The target is an IDEAL domain-containing protein from an unclassified Planomicrobium, possibly a single domain of it. Its site is a helical surface where leucines and a tyrosine sit among charged side chains, and the binder is a nanobody.

Target sequence: MKEEGAMRSWAEELELENQLYTSQLNHFERNRAELNLKKLILTEIMVSHRDDSTYNSETFKAHFRLDQIAAKLKHLQSEEQVKMEEELLQKLYYNTLVLDRIKTISR

Starting nanobody: QVQLVESGGGLVQAGGSLRLSCAASGFTVRYSLIYWYRQAPGKEREWVAAIFVGLNIIEYADSVKGRFTISRDNAKNTVYLQMNSLKPEDTAVYYCYVQQSGSYWGQGTQVTVSA

Numbering runs sequentially along each chain, without an antibody scheme. All structures and effects on binding are a prediction model's guesses, presumably reasonable but not measured. Each variant makes replacements in the parent sequence, the best nanobody so far.

## Variant 1: Y35->P and G102->S

Y35 in CDR1 hydrogen-bonds to target D100, while G102 in CDR3 grazes target K103. Introducing these replacements lowers predicted affinity, so the parent stays. Neither new residue holds a contact. Proline cannot supply the hydrogen bond and may also distort the backbone.

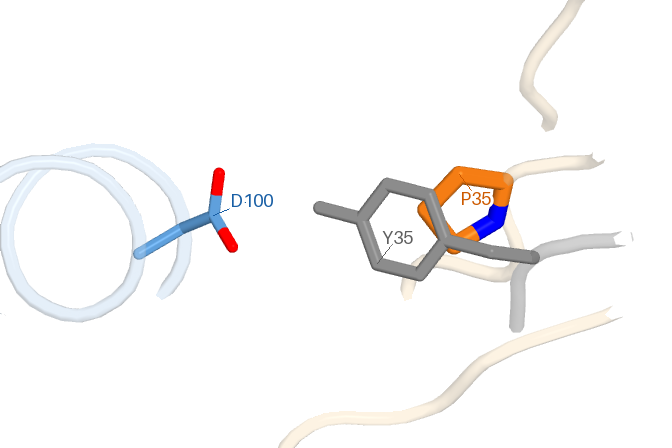
Y35->P beside target D100, with the old side chain gray, the new one orange and target residues blue. Here and below, any dashes link polar atoms that lie close in one sampled model; the text follows the consensus of the predictions, so the two can differ.

## Variant 2: Y31->H and S101->Y

Y31 in CDR1 lies against target L25, N26 and L89 and hydrogen-bonds to the L25 backbone. S101 in CDR3 brushes target Q19. Of parent and variant, the better predicted binder is the variant, which becomes the parent sequence.

H31 rests on target L25, E29 and L92 and hydrogen-bonds to E29, while Y101 makes no lasting contact. Binder R30 gains a salt bridge to target E85, binder L55 reaches target E86, and binder Q99 bonds to target D100's backbone. A smaller, polar ring may suit this partly acidic patch, though neither replacement is tested alone.

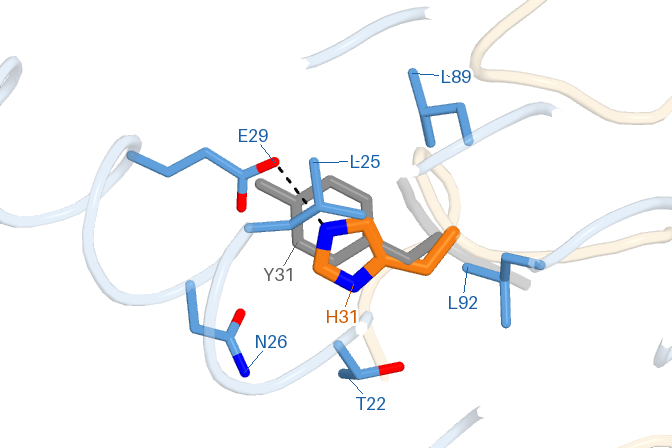
Y31->H among target L25, N26, E29, L89 and L92.

## Variant 3: L33->N and G54->V

L33 in CDR1 leans on target Y93 and T96, and G54 in CDR2 skims target L89. The prediction is a large regression from the parent, with no reliable placement on the target. Asparagine probably weakens a hydrophobic contact, and valine may crowd the loop.

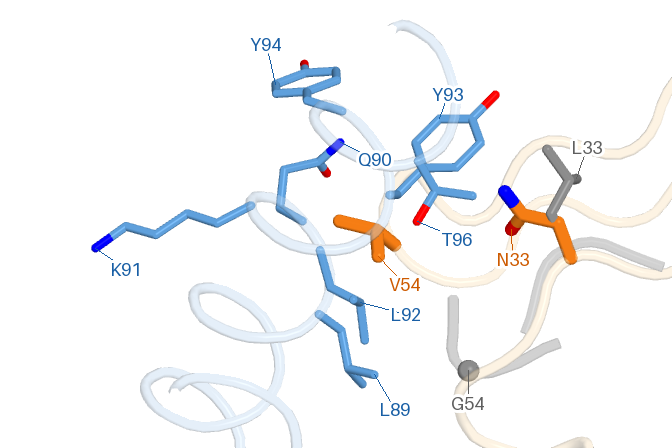
L33->N and G54->V overlaid on the parent's pose, near target L89, Y93 and T96.

## Variant 4: F52->L and L55->S

In CDR2, F52 covers target L89, L92 and Y93, and L55 meets target E86, L89 and Q90. Here the call is that predicted binding is sharply down. No dependable complex emerges, perhaps because both smaller side chains bury less hydrophobic surface.

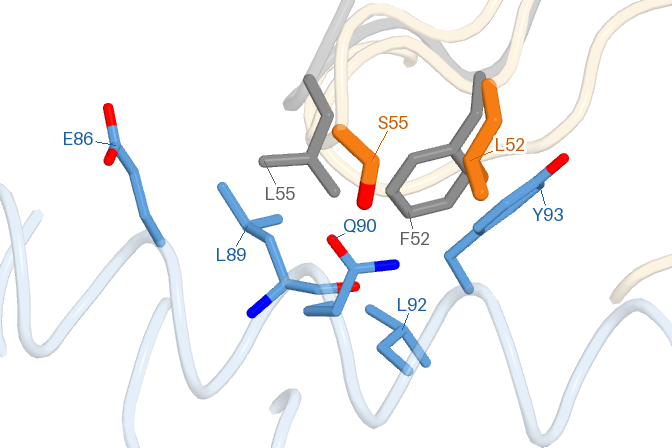
F52->L and L55->S overlaid on the parent's pose, near target E86, L89, L92 and Y93.

## Variant 5: L55->F and S103->T

L55 sits on target E86, L89 and Q90, while S103 in CDR3 just reaches target R107. With the parent as baseline, the pair greatly lowers modelled affinity.

F55 trades target E86 for Y93, and T103 hydrogen-bonds to target K103. Binder H31 changes partners, and binder R30 loses its bridge to target E85. The larger ring may shift the nanobody, costing more than the new contacts repay.

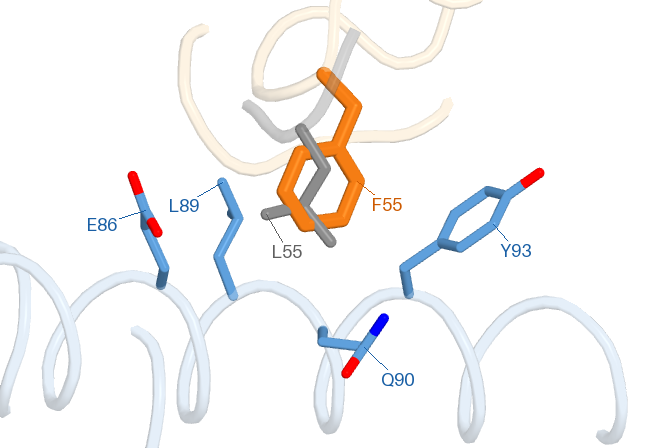
L55->F beside target E86, L89, Q90 and Y93.

## Variant 6: Y35->Q and I57->V

Y35 bonds to target D100, and I57 in CDR2 touches target Y93. The computed result is a loss relative to the parent. V57 keeps its contact, but Q35 hardly reaches D100, suggesting glutamine is too short. Links elsewhere to target E85, E86 and the D100 backbone also disappear.

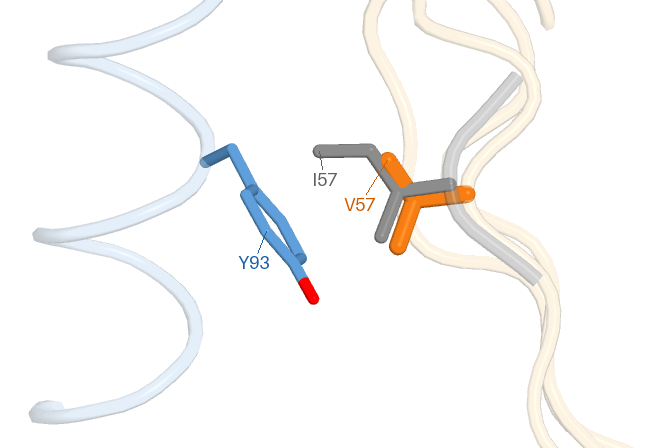
I57->V beside target Y93.

## Variant 7: L55->K and Q100->R

L55 contacts target E86, L89 and Q90, and Q100 in CDR3 rests on target T96. Introducing two positive charges steeply lowers predicted affinity and leaves the docking uncertain. Despite the nearby acids, long charged side chains may fit these spots poorly.

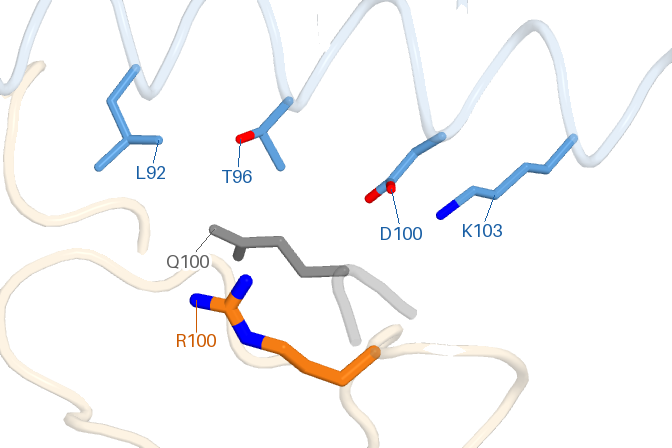
Q100->R overlaid on the parent's pose, near target T96, D100 and K103.

## Variant 8: R30->Y and Q99->Y

R30 in CDR1 forms salt bridges with target E29 and E85. Q99 in CDR3 hydrogen-bonds to target R107 and the D100 backbone, and through its own backbone to K103. Of the two designs, the parent is the better predicted binder by far.

Y30 lies on target L89 and Y99 on target D100 and K103, with none of those polar bonds. Aromatic packing seems a poor substitute.

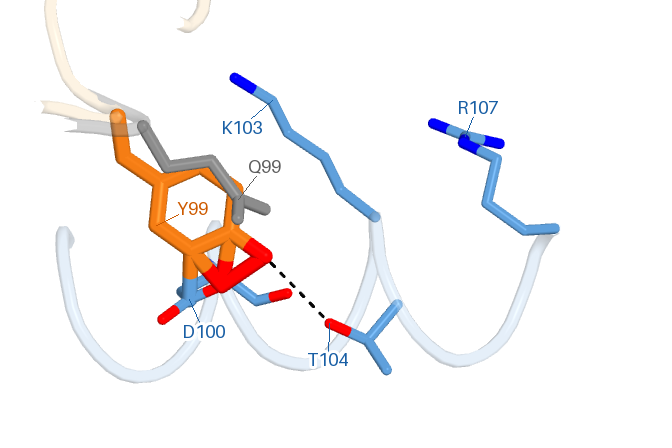
Q99->Y beside target D100, K103, T104 and R107.

## Variant 9: F52->M and L55->Y

F52 and L55 share target L89, with F52 also covering target L92 and Y93. This variant is a major predicted step back, without a convincing bound arrangement. Methionine may miss the flat ring's packing, while tyrosine may be too bulky at 55.

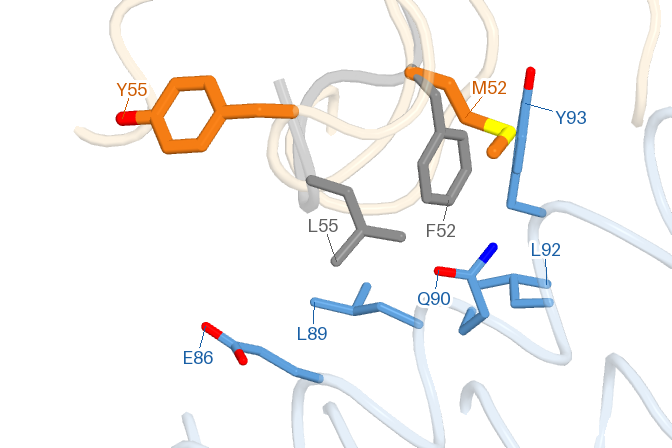
F52->M and L55->Y overlaid on the parent's pose, near target E86, L89, L92 and Y93.

## Variant 10: H31->N and S103->Q

H31 touches target L25 and L92 and bonds to E29, while S103 grazes target R107. Expected binding is down. N31 keeps target L25 but bonds to N26 instead, Q103 finds no stable partner, and binder Q99 loses its backbone-mediated bonds. Asparagine may be too small to span histidine's patch.

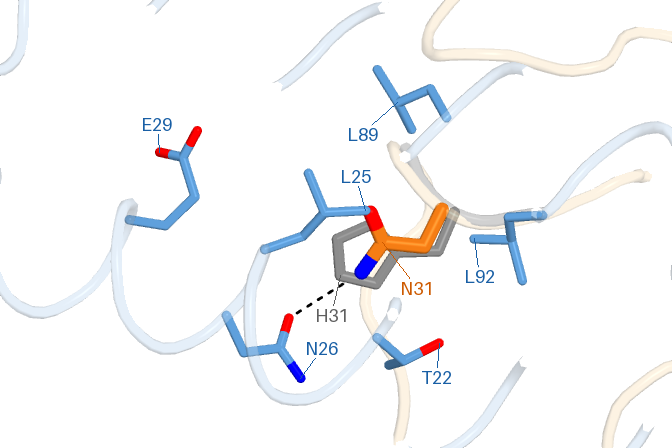
H31->N among target L25, N26, E29 and L92.

## Variant 11: F52->W and G54->M

F52 lies across target L89, L92 and Y93, and G54 lightly touches L89. Against the parent, these replacements cut modelled affinity heavily. The nanobody cannot be placed with confidence, possibly because CDR2 lacks room for the added bulk.

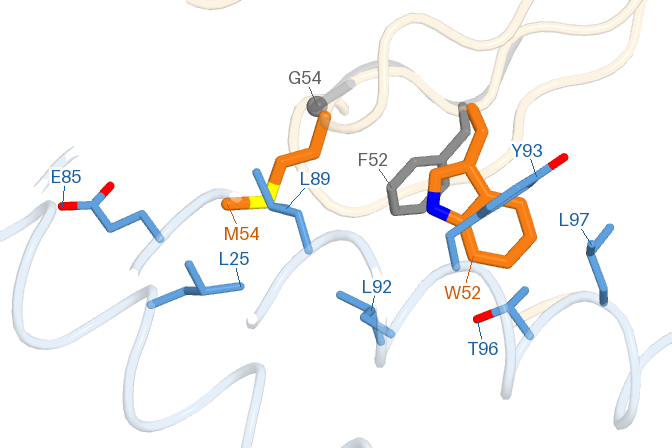
F52->W and G54->M overlaid on the parent's pose, near target L89, L92 and Y93.

## Variant 12: H31->Y and I57->P

H31 bonds to target E29, and I57 leans on target Y93. The predicted result is a large loss, with no trustworthy complex to inspect. Restoring tyrosine may forfeit the E29 bond, and proline could deform CDR2.

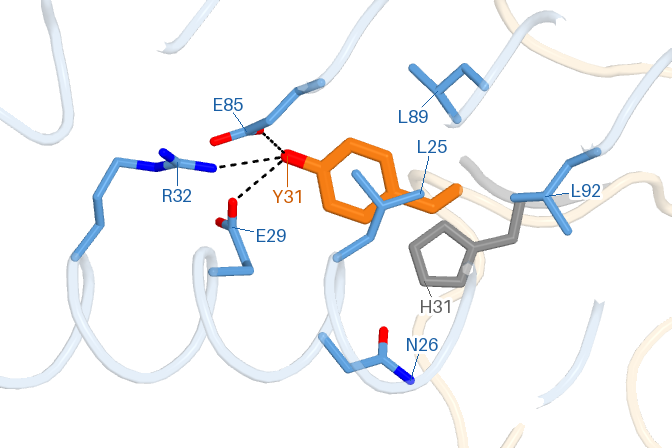
H31->Y near target L25, E29, L89 and L92.

## Variant 13: H31->Y and Q99->F

H31 hydrogen-bonds to target E29, and Q99 to target D100, K103 and R107. Introducing these two aromatic residues lowers predicted affinity.

Y31 packs broadly and bonds to target N26 and the L25 backbone, while F99 touches target L99, D100 and K103. However, the old hydrogen bonds vanish, as does binder R30's bridge to target E29. Those losses probably outweigh the added packing.

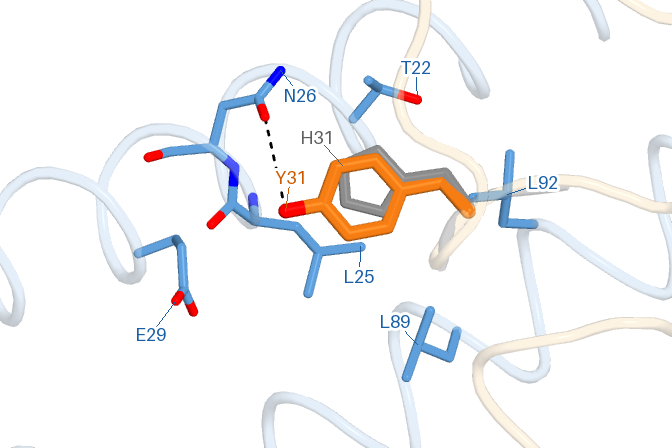
H31->Y among target T22, L25, N26, E29, L89 and L92.

## Variant 14: Y35->S and L55->F

Y35 reaches target D100, and L55 sits against target E86, L89 and Q90. The parent is predicted to bind far better, and the variant's position is unresolved. Serine is probably too short to reach D100, and phenylalanine may again be oversized.

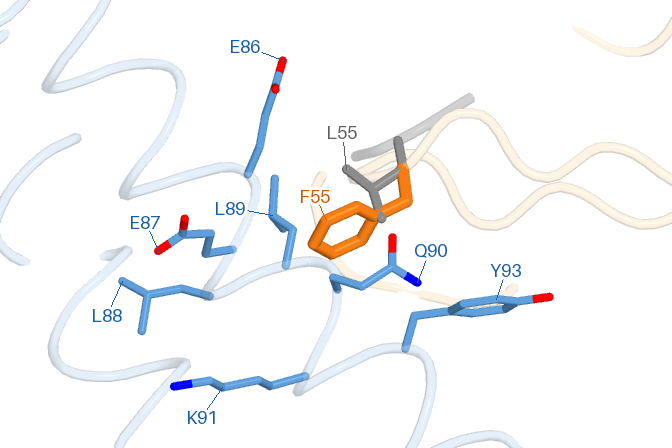
L55->F overlaid on the parent's pose, near target E86, L89, Q90 and Y93.

## Variant 15: H31->Y and Q100->R

H31 contacts target L25, E29 and L92, and Q100 meets target T96. The model predicts a severe regression. Y31 bonds to target L25's backbone in place of E29, and R100 has no settled partner. Binder Y101 picks up target E15 and Q19, but links to target E85, E86 and the D100 backbone go, suggesting a less favorable seating.

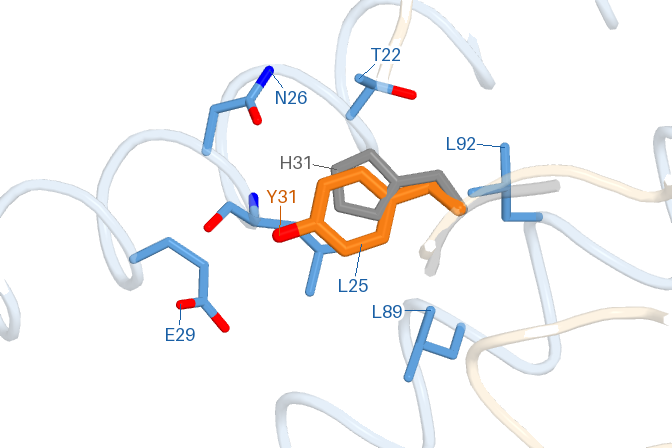
H31->Y beside target L25, E29, L89 and L92.

## Variant 16: V53->A and I58->T

Neither V53 nor I58, both in CDR2, consistently touches the target. Predicted binding is up, and this variant becomes the parent sequence. The new residues hold no contact either, though binder H31 now reaches target T22. The contacts do not really explain the gain; an effect on loop shape is possible.

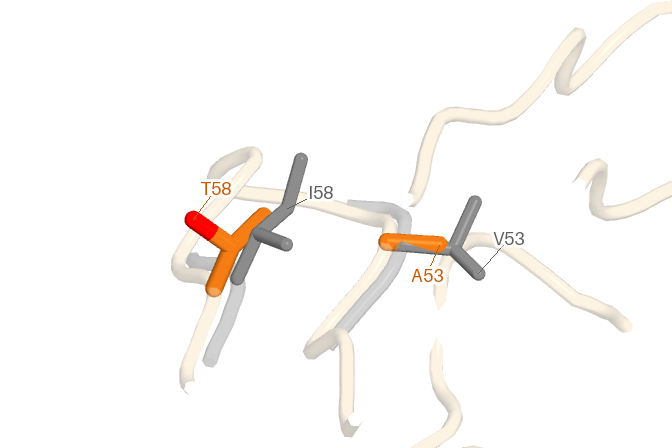
V53->A and I58->T, with no target residue close enough to draw.

## Variant 17: R30->F and G54->N

R30 pairs with target E29 and E85, despite the like charge of target R32 nearby, and G54 brushes target L89. Relative to the new parent, computed affinity falls steeply, and no clear binding mode appears. Phenylalanine cannot form salt bridges, and the loop may need glycine's flexibility.

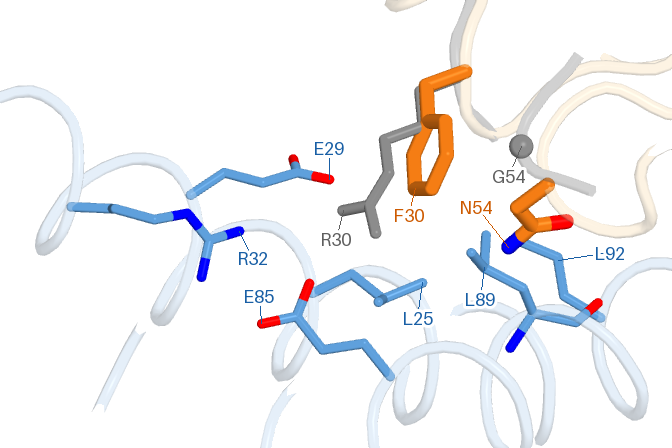
R30->F and G54->N overlaid on the parent's pose, near target E29, R32, E85 and L89.

## Variant 18: Y35->H and F52->G

Y35 bonds to target D100, and F52 covers target L89, L92 and Y93. The result is a heavy predicted loss, with no credible docking. Glycine presumably leaves the hydrophobic patch bare, and histidine may fall short of D100.

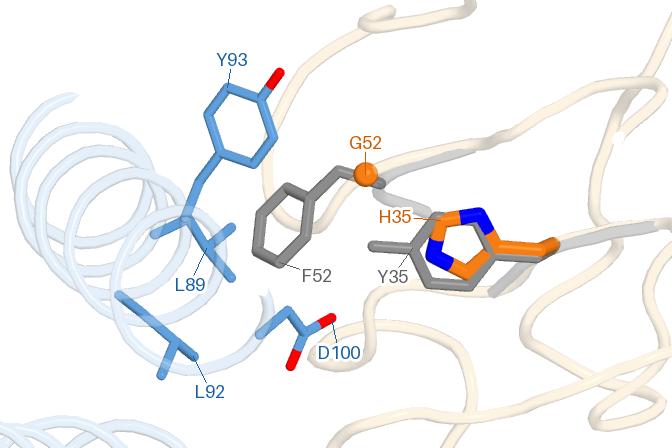
Y35->H and F52->G overlaid on the parent's pose, near target L89, L92, Y93 and D100.

## What the target wants

The best design is variant 16, carrying Y31->H, S101->Y, V53->A and I58->T. It is predicted to bind far better than the start, with a confidently modelled interface.

Final sequence: QVQLVESGGGLVQAGGSLRLSCAASGFTVRHSLIYWYRQAPGKEREWVAAIFAGLNITEYADSVKGRFTISRDNAKNTVYLQMNSLKPEDTAVYYCYVQQYGSYWGQGTQVTVSA

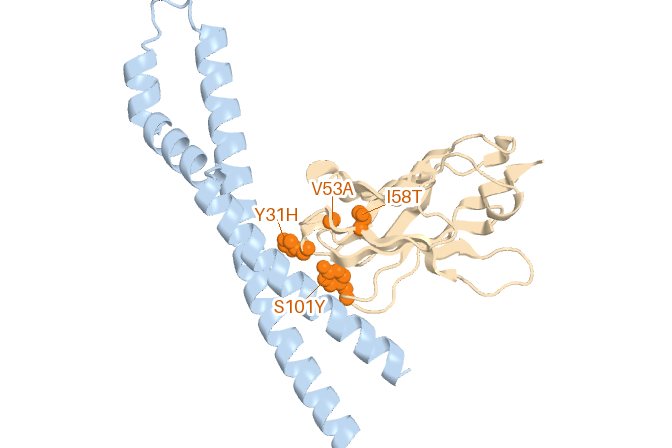
The final complex, with the target pale blue, the binder pale orange and side chains that differ from the start as orange spheres.

Because replacements come in pairs, single-position preferences are inferences. The predictions favor a closely fitted hydrophobic center: binder F52, L55 and I57 over the target's L89, L92 and Y93 patch, with glycine at binder 54, and binder L33 and Q100 against target T96.

Around it, they favor specific polar partners: a positive R30 for target E29 and E85, a compact, hydrogen-bonding H31 for target E29, a long Y35 for target D100, and a polar Q99 beside target D100 and K103.

The predictions argue against resizing binder 52 or 55, enlarging 54, shortening 35, placing proline at 35 or 57, or adding positive charge at 55 or 100. They also disfavor trading salt bridges and hydrogen bonds for aromatic bulk, even when it touches more of the target.